# Mutating a minibinder against rice Expansin-B17

The target was the expansin-like EG45 domain of Expansin-B17 from Oryza sativa subsp. japonica.

Target sequence: GGACGYGSLVDVVPMKARVGSVSPVLFKDGEGCGACYKVKCLDHGICSRRAVTVIVTDECPGGLCAFGRTHFDLSGAAFSRMAVAGAGGHLRDRGQLSVVYRRTACKYGGK

Starting binder sequence: QSLAESLARTFPDFSPAEVADLADALRAANPNAGNPPVLDIDEEELERVLARIKSPKARRRFKEFVADLEED

Folding the sequences together gives this model.
Amino acid sequence: GGACGYGSLVDVVPMKARVGSVSPVLFKDGEGCGACYKVKCLDHGICSRRAVTVIVTDECPGGLCAFGRTHFDLSGAAFSRMAVAGAGGHLRDRGQLSVVYRRTACKYGGK
Amino acid sequence: QSLAESLARTFPDFSPAEVADLADALRAANPNAGNPPVLDIDEEELERVLARIKSPKARRRFKEFVADLEED
Repeated sequence: GGACGYGSLVDVVPMKARVGSVSPVLFKDGEGCGACYKVKCLDHGICSRRAVTVIVTDECPGGLCAFGRTHFDLSGAAFSRMAVAGAGGHLRDRGQLSVVYRRTACKYGGK
Repeated sequence: QSLAESLARTFPDFSPAEVADLADALRAANPNAGNPPVLDIDEEELERVLARIKSPKARRRFKEFVADLEED
């Protein structure tokens, strides 16, 4: 599903489960569909040093994504890859994390 | 909770002045990010952020921190 119209295709790509919705400033009325981003959490008290690559499949127009904000609403799989071991509860309790991100080439099949 | 608190945990050897320096540079790079900030680090934006960081230590450490975002 999602505003990009990918439907079940997200389940068959190598990056399935590592998908995200982005706020309108990144979604750009659909021009952002299929873009890949490396995303890294700025708080090593609860996040690992690992960057996680996600693909944009949907728009997040409300809530934390509203009012011109730059925001990623990450899938559970993408979110869990960012946590340090044993920190999943701390991550959930926070609800929001400061991140840095960079547009990157999508990598299918591993590398 | 705040950007400065998050940065202090990520860079535990930074002084409060170094944390503030980095936090100010990141806020200036994306004034619409709000709280929590979300920062776009492309090559142009990275150069702007690095130029705003006054402390050579903070500048080097932040560049190292984001280096894996440049790798595929």

All structures were modelled, so every effect on binding described here is a prediction rather than a measurement.

## Round 1: p.Thr10Ala, p.Ile41Pro

For the p.Thr10Ala and p.Ile41Pro variant, binding was expected to fall far below that of the starting sequence, which remained the parent. Binder Thr10 had hydrogen-bonded to the target backbone at Leu42 and His44, and binder Ile41 had paired backbones with target Tyr101. The variant could not be placed reliably. Alanine lacks a hydroxyl and proline a backbone NH, so either mutation may have broken hydrogen bonds.

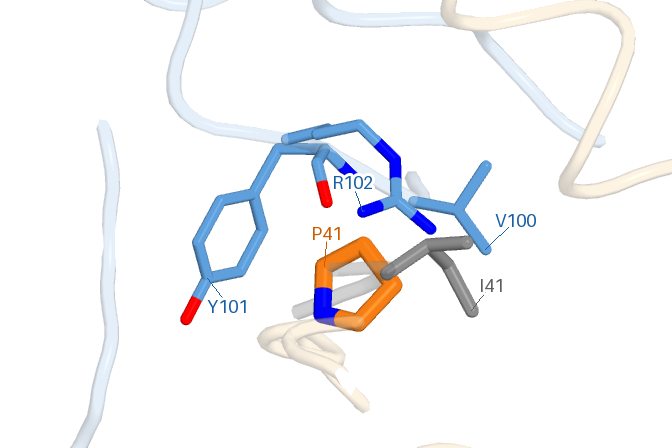
The p.Ile41Pro site, with the old side chain gray, the new one orange, and target Val100, Tyr101 and Arg102 blue. Throughout, dashed lines are the polar contacts of just the one model drawn; some don't hold up in repeat predictions, and the text doesn't count them.

## Round 2: p.Asn32Glu, p.Val38Tyr, p.Leu69Ile

With p.Asn32Glu, p.Val38Tyr and p.Leu69Ile in place, the binder was predicted to underperform the parent sequence. Binder Val38 had nestled among target Thr70, Phe72, Val99 and Tyr101, while binder Leu69 lay against target Lys38, Lys40 and Val100. A bulky tyrosine or differently branched isoleucine might fit poorly, but no dependable pose emerged to confirm this.

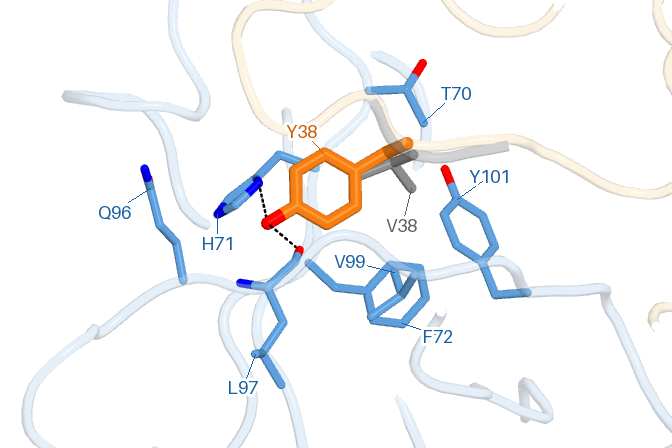
The p.Val38Tyr site with target Thr70, Phe72, Val99 and Tyr101.

## Round 3: p.Pro37Asn, p.Asp40Thr

Introducing p.Pro37Asn and p.Asp40Thr left predicted affinity about unchanged, and neither was kept. On the binder's strand, Asp40 had touched only target Tyr101, whereas threonine also reached Thr70, Phe72 and Val99. The backbone at binder position 37 switched its hydrogen bond from target Val99 to Ser98. Contacts lost by binder Pro36 may have offset the gains.

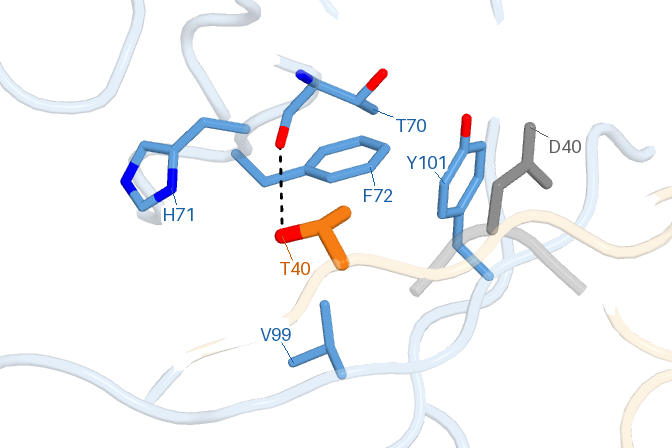
The p.Asp40Thr site with target Thr70, Phe72, Val99 and Tyr101, the old binder overlaid on the new pose.

## Round 4: p.Asn30Leu, p.Asp68Glu, p.Glu70Trp

Carrying p.Asn30Leu, p.Asp68Glu and p.Glu70Trp, the modelled complex appeared about as stable as that of the parent sequence, which was retained. In binder helix 4, Glu68 preserved the salt bridge to target Lys40, and Trp70 still leaned on target Arg102, though without the backbone hydrogen bond. Binder Leu30 made no lasting contact.

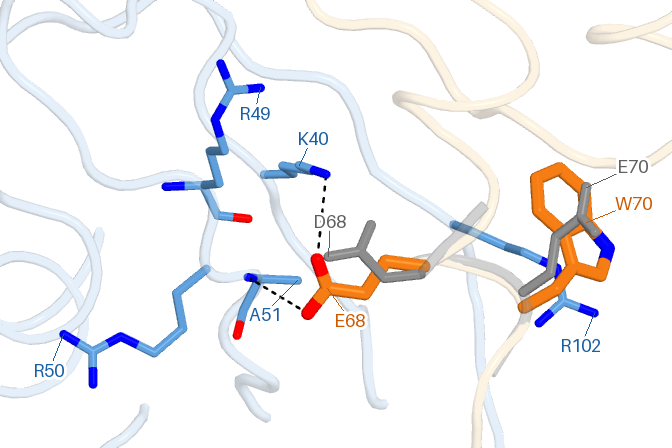
The p.Asp68Glu and p.Glu70Trp sites with target Lys40, Ala51 and Arg102.

## Round 5: p.Pro36Thr, p.Asp68Phe, p.Glu71Trp

If tested, the p.Pro36Thr, p.Asp68Phe and p.Glu71Trp variant would be expected to trail the parent sequence. Its placement was uncertain. Binder Pro36 had rested along target Gln96 to Ser98, and the backbone of binder Glu71 had bonded to target Lys38. Phenylalanine could not reproduce the salt bridge from binder Asp68 to target Lys40, one plausible cost.

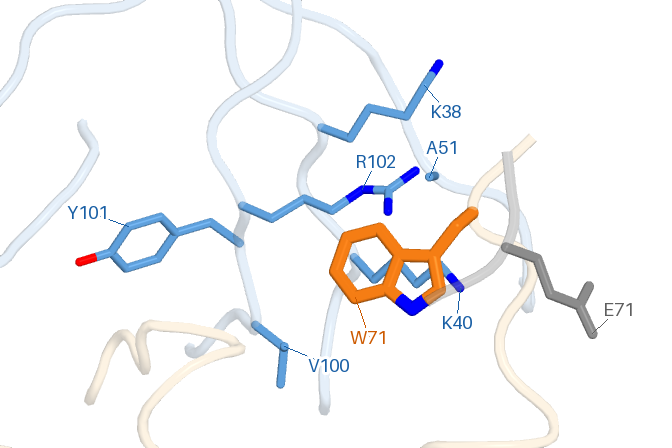
The p.Glu71Trp site with target Lys38, Lys40 and Arg102, the old binder overlaid on the new pose.

## Round 6: p.Asn32Trp, p.Val38Thr

For the p.Asn32Trp and p.Val38Thr variant, binding was expected to stay roughly level, and the parent sequence stood. In the binder's loop, Trp32 spread over target Phe67, Gly68 and Arg69, while binder Thr38 left the patch around target Phe72 for Gln96 and Leu97. This looked like an even exchange of contacts.

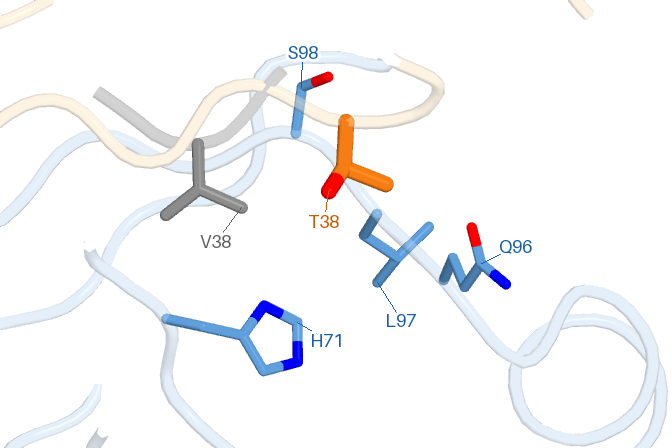
The p.Val38Thr site with target Gln96 and Leu97, the old binder overlaid on the new pose.

## Round 7: p.Arg9Tyr, p.Pro37Phe, p.Leu69Glu

With p.Arg9Tyr, p.Pro37Phe and p.Leu69Glu in place, the binder slightly outperformed the parent sequence in prediction and replaced it. Binder Phe37 added a hydrophobic contact with target Leu42, and binder Glu69 traded packing for salt bridges to target Lys38 and Arg102. Binder Tyr9 gave up the salt bridge to target Asp43, perhaps limiting the gain.

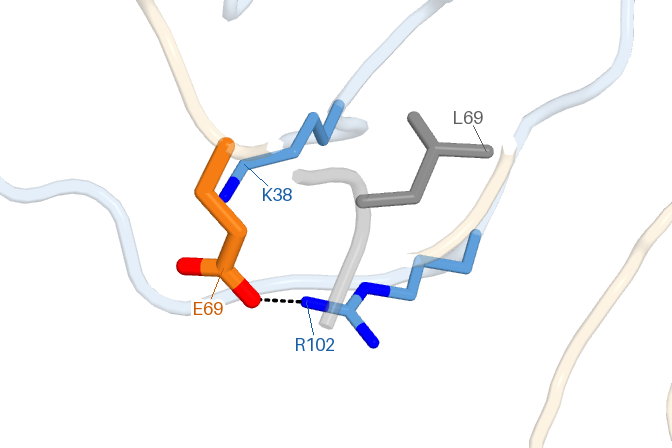
The p.Leu69Glu site with target Lys38 and Arg102, the old binder overlaid on the new pose.

## Round 8: p.Leu39Val, p.Asp40Thr, p.Ile41Val

Introducing p.Leu39Val, p.Asp40Thr and p.Ile41Val sharply decreased predicted affinity relative to the new parent sequence. Binder Leu39 had paired backbones with target Val99 and Tyr101, and binder Ile41 with Tyr101. Valine and threonine generally suit strands, and without a trustworthy pose the contacts did not explain the drop.

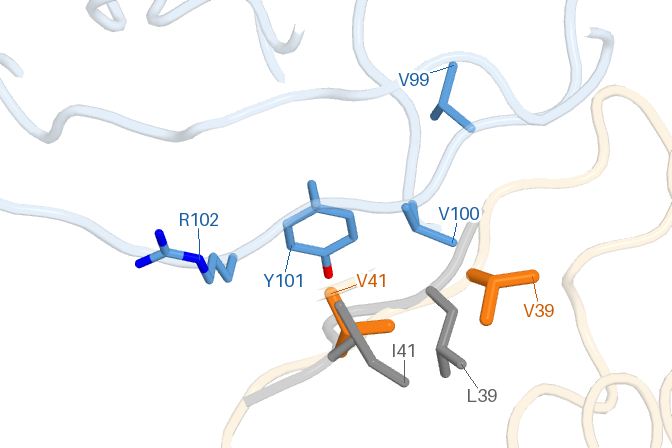
The p.Ile41Val and p.Leu39Val sites with target Val99 to Arg102.

## Round 9: p.Thr10Gln, p.Phe65Met, p.Glu71Tyr

Carrying p.Thr10Gln, p.Phe65Met and p.Glu71Tyr, the modelled complex appeared far less stable than that of the parent sequence. No clear binding arrangement was found. Binder Thr10 and Phe65 had both engaged target Leu42 and His44, whereas binder Glu71 was peripheral. Swapping a short hydroxyl side chain and a rigid ring for flexible chains may have loosened that shared patch.

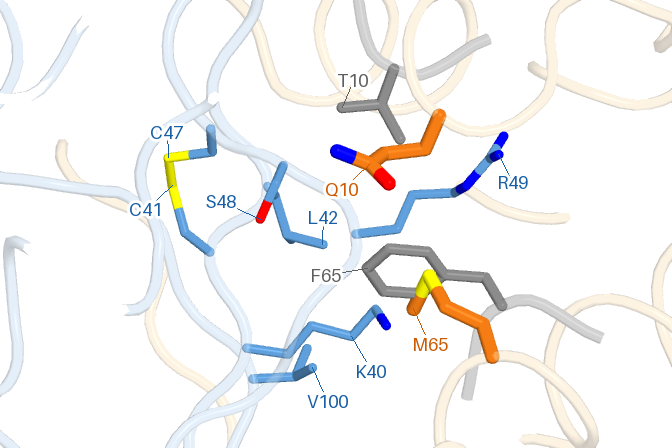
The p.Phe65Met and p.Thr10Gln sites with target Lys40, Leu42 and Arg49.

## Round 10: p.Tyr9Arg, p.Val38His, p.Leu39Val

If tested, the p.Tyr9Arg, p.Val38His and p.Leu39Val variant would be expected to come out ahead, and it became the parent sequence. Binder Arg9 restored the salt bridge to target Asp43. Binder His38, a ring that can both pack and hydrogen-bond, met target His71, Phe72 and Val99 and bonded to the backbones of Phe72 and Leu97. Binder Val39 kept the strand pairing and touched target Val100. Any of these could have contributed.

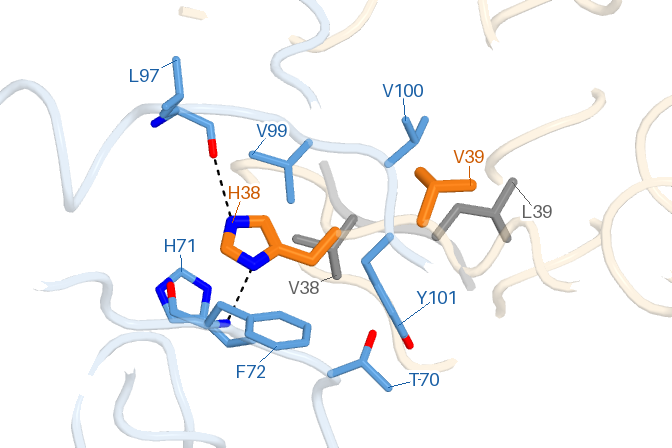
The p.Val38His and p.Leu39Val sites with target His71, Phe72, Leu97, Val99 and Val100.

## Round 11: p.Asn32Asp, p.Phe65Met

For the p.Asn32Asp and p.Phe65Met variant, binding was expected to drop steeply relative to the parent sequence. Binder Asn32 had paired backbones with target Thr70, and binder Phe65 had covered target Lys40, Leu42 and His44. The new contacts could not be resolved. Another large loss involving methionine suggested that the ring mattered, although it was never changed alone.

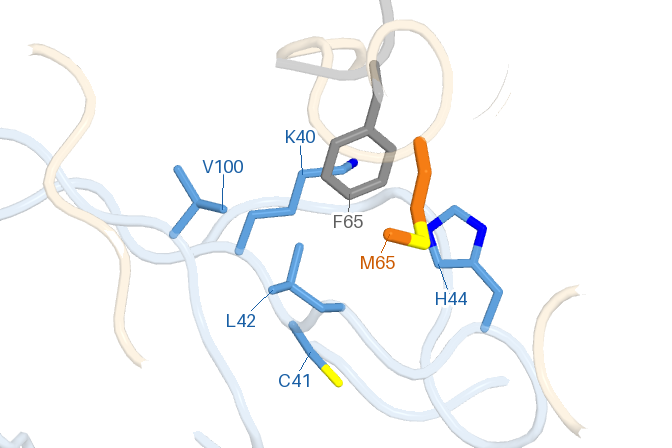
The p.Phe65Met site with target Lys40, Leu42 and His44.

## Round 12: p.Asp40Thr, p.Ile41Val

With p.Asp40Thr and p.Ile41Val in place, the binder was predicted to outperform the parent sequence, and both were kept. The pose shifted, apparently sliding the strand by two residues. Binder Thr40 filled the patch of target Thr70, Phe72, Val99 and Tyr101 once held by binder Val38, and binder Val41 paired backbones with target Val99 and Tyr101.

This sequence differed from the round 8 variant only by Arg9 and His38, so the value of the strand mutations seemed to depend on one or both.

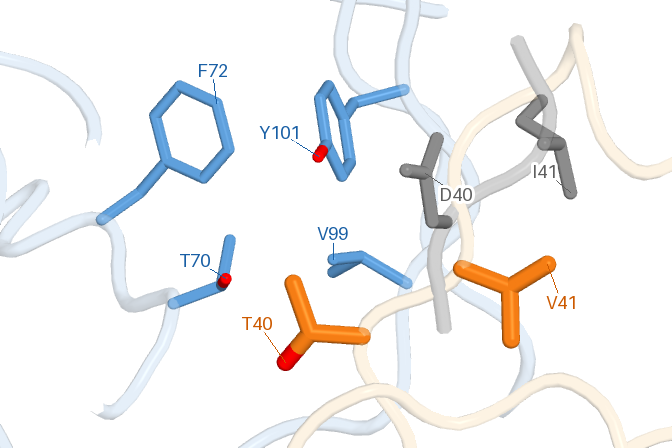
The p.Ile41Val and p.Asp40Thr sites with target Thr70, Phe72, Val99 and Tyr101, the old binder overlaid on the new pose.

## Round 13: p.Glu43Leu, p.Glu69Leu

Introducing p.Glu43Leu and p.Glu69Leu increased predicted affinity, giving a new parent sequence. Both glutamates had formed salt bridges with target Arg102, and both leucines instead pressed against target Val100. Binder Leu69 also lay along target Lys38 and Lys40, and binder Asp68 gained a salt bridge to Lys40. In this pose, hydrophobic cover was perhaps worth more than the lost ion pairs, which compete with water.

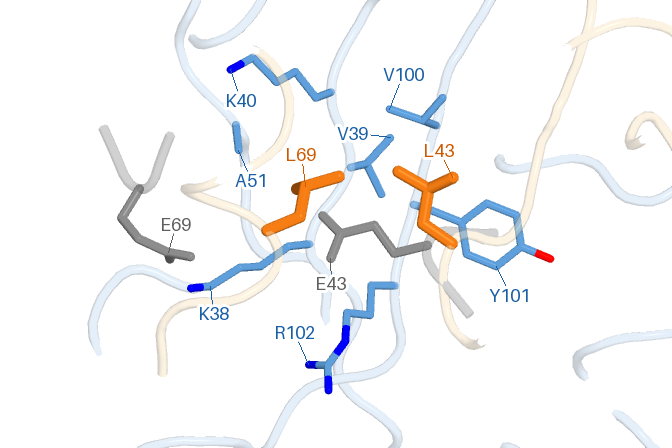
The p.Glu69Leu and p.Glu43Leu sites with target Lys38, Lys40, Val100 and Arg102, the old binder overlaid on the new pose.

## Round 14: p.Phe37Asp, p.Lys63Arg, p.Glu71Arg

Carrying p.Phe37Asp, p.Lys63Arg and p.Glu71Arg, the modelled complex appeared slightly less stable than that of the parent sequence. In the binder, position 37 still grazed target Ser98, position 63 had no persistent partner, and position 71 kept its backbone bond to target Lys38. The cost may have been indirect, as binder Asn32 and Phe65 lost hydrogen bonds.

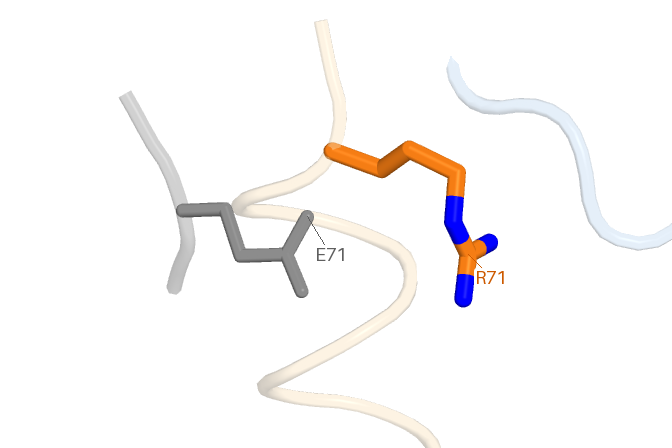
The p.Glu71Arg site, the old binder overlaid on the new pose, with no target residue near enough to draw.

## Round 15: p.Ser6Ala, p.Val19Ile

If tested, the p.Ser6Ala and p.Val19Ile variant would be expected to fall behind the parent sequence. In binder helix 1, Ala6 still touched target Asp43 but lacked serine's hydrogen bond to it. That loss was the likelier cause, although binder Ile19, off the interface in helix 2, could have affected the fold.

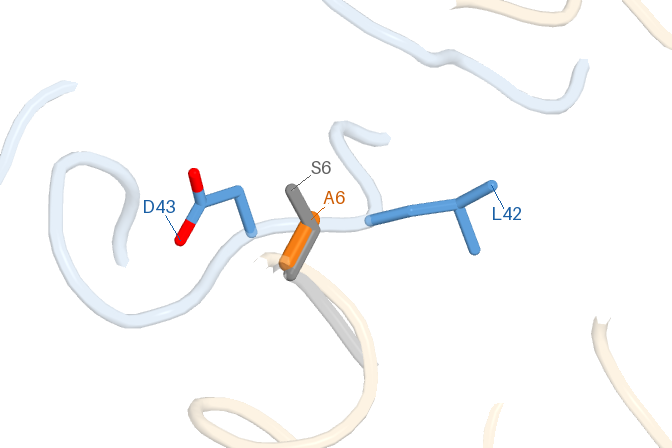
The p.Ser6Ala site with target Leu42 and Asp43.

## Round 16: p.Thr10Ser, p.Glu71Tyr

For the p.Thr10Ser and p.Glu71Tyr variant, binding was expected to decrease relative to the parent sequence. Binder Ser10 retained the hydrogen bonds to target Leu42 and His44, and binder Tyr71 the backbone bond to target Lys38, so the contacts offered no explanation. Threonine's methyl group, or glutamate's charge near a basic surface, may have mattered.

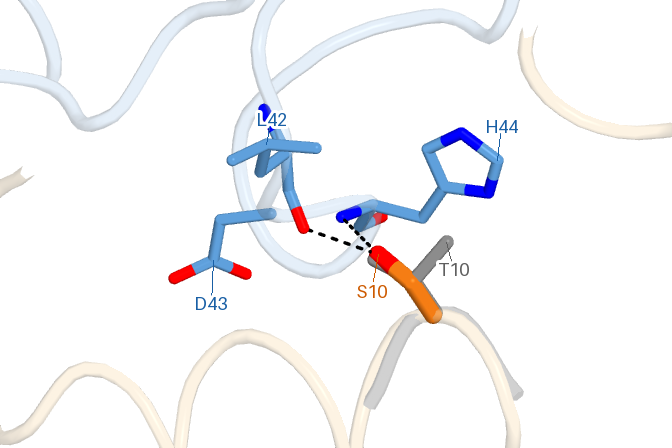
The p.Thr10Ser site with target Leu42, Asp43 and His44.

## Round 17: p.Leu7Phe, p.Pro31His, p.Asp72Thr

With p.Leu7Phe, p.Pro31His and p.Asp72Thr in place, the binder was predicted to underperform the parent sequence. Binder His31 gained hydrogen bonds to target Thr70 and Tyr101, but binder Phe7 only skimmed target Leu42, and binder Thr72 let go of target Lys107. Binder Ser6 and Arg9 also lost their polar links to target Asp43, possibly outweighing the gains.

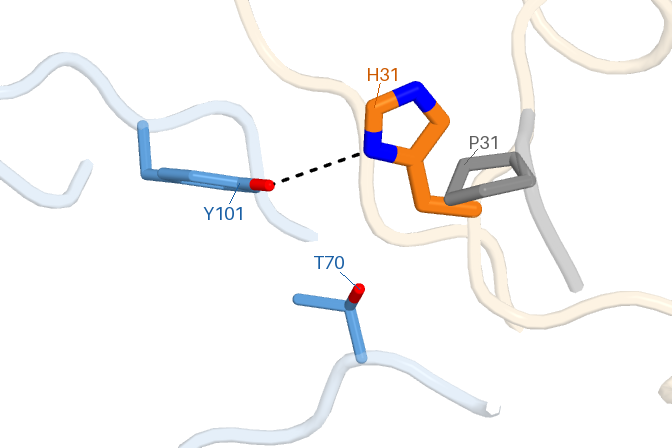
The p.Pro31His site with target Thr70 and Tyr101.

## Round 18: p.Thr10Tyr, p.Asn32Trp

Introducing p.Thr10Tyr and p.Asn32Trp lowered predicted affinity relative to the parent sequence. Binder Tyr10 reached out to target Cys47 and Arg49, while binder Trp32 lost asparagine's hydrogen bond to target Thr70. Binder Ser6 and Arg9 again lost their bonds to target Asp43, suggesting that the added bulk displaced helix 1.

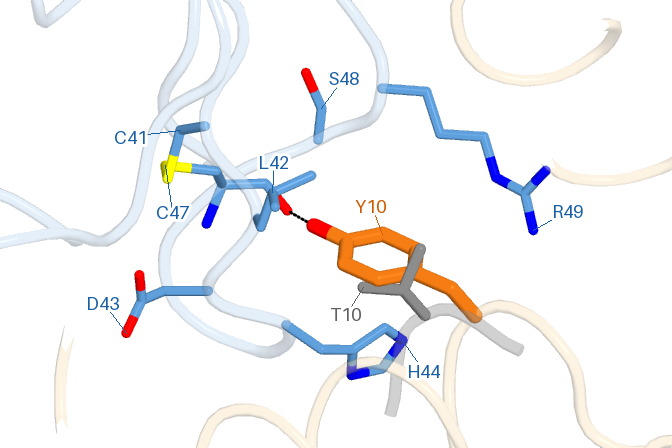
The p.Thr10Tyr site with target Leu42, Asp43, His44, Cys47 and Arg49.

## The final design and what the predictions favor

The best design came from round 13 and was predicted to bind far better than the start. It carried p.Pro37Phe, p.Val38His, p.Leu39Val, p.Asp40Thr, p.Ile41Val and p.Glu43Leu, with Arg9 and Leu69 restored.

Final binder sequence: QSLAESLARTFPDFSPAEVADLADALRAANPNAGNPFHVTVDLEELERVLARIKSPKARRRFKEFVADLEED

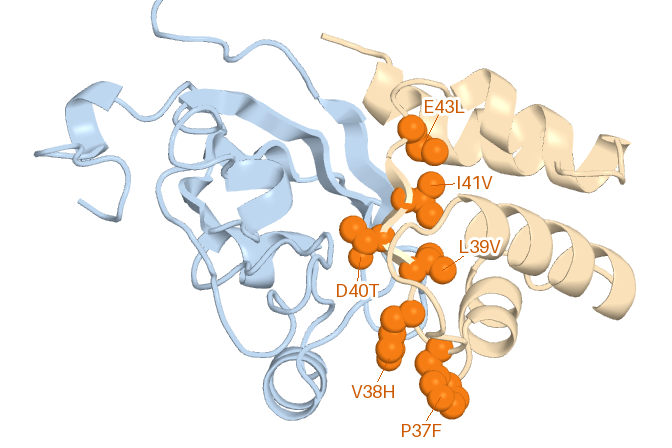
The final complex, with the target pale blue, the binder pale orange and side chains that differ from the start as orange spheres.

Because mutations came in groups, preferences at single positions are inferences. The predictions favored backbone pairing with target Val99 and Tyr101 through a binder strand of small, β-branched residues (Val39, Thr40, Val41), in the company of binder His38 and Arg9. They also favored hydrophobic binder Leu43 and Leu69 over target Val100, with an aromatic Phe65 and an acidic residue at binder position 68 beside target Lys40. The target's Leu42 to His44 loop was best met by compact hydroxyl side chains at binder Ser6 and Thr10, and by a positive Arg9 facing target Asp43.

The predictions argued against proline in the binder's strand, replacing Thr10, methionine at position 65, and gaining new contacts at the expense of those to target Asp43.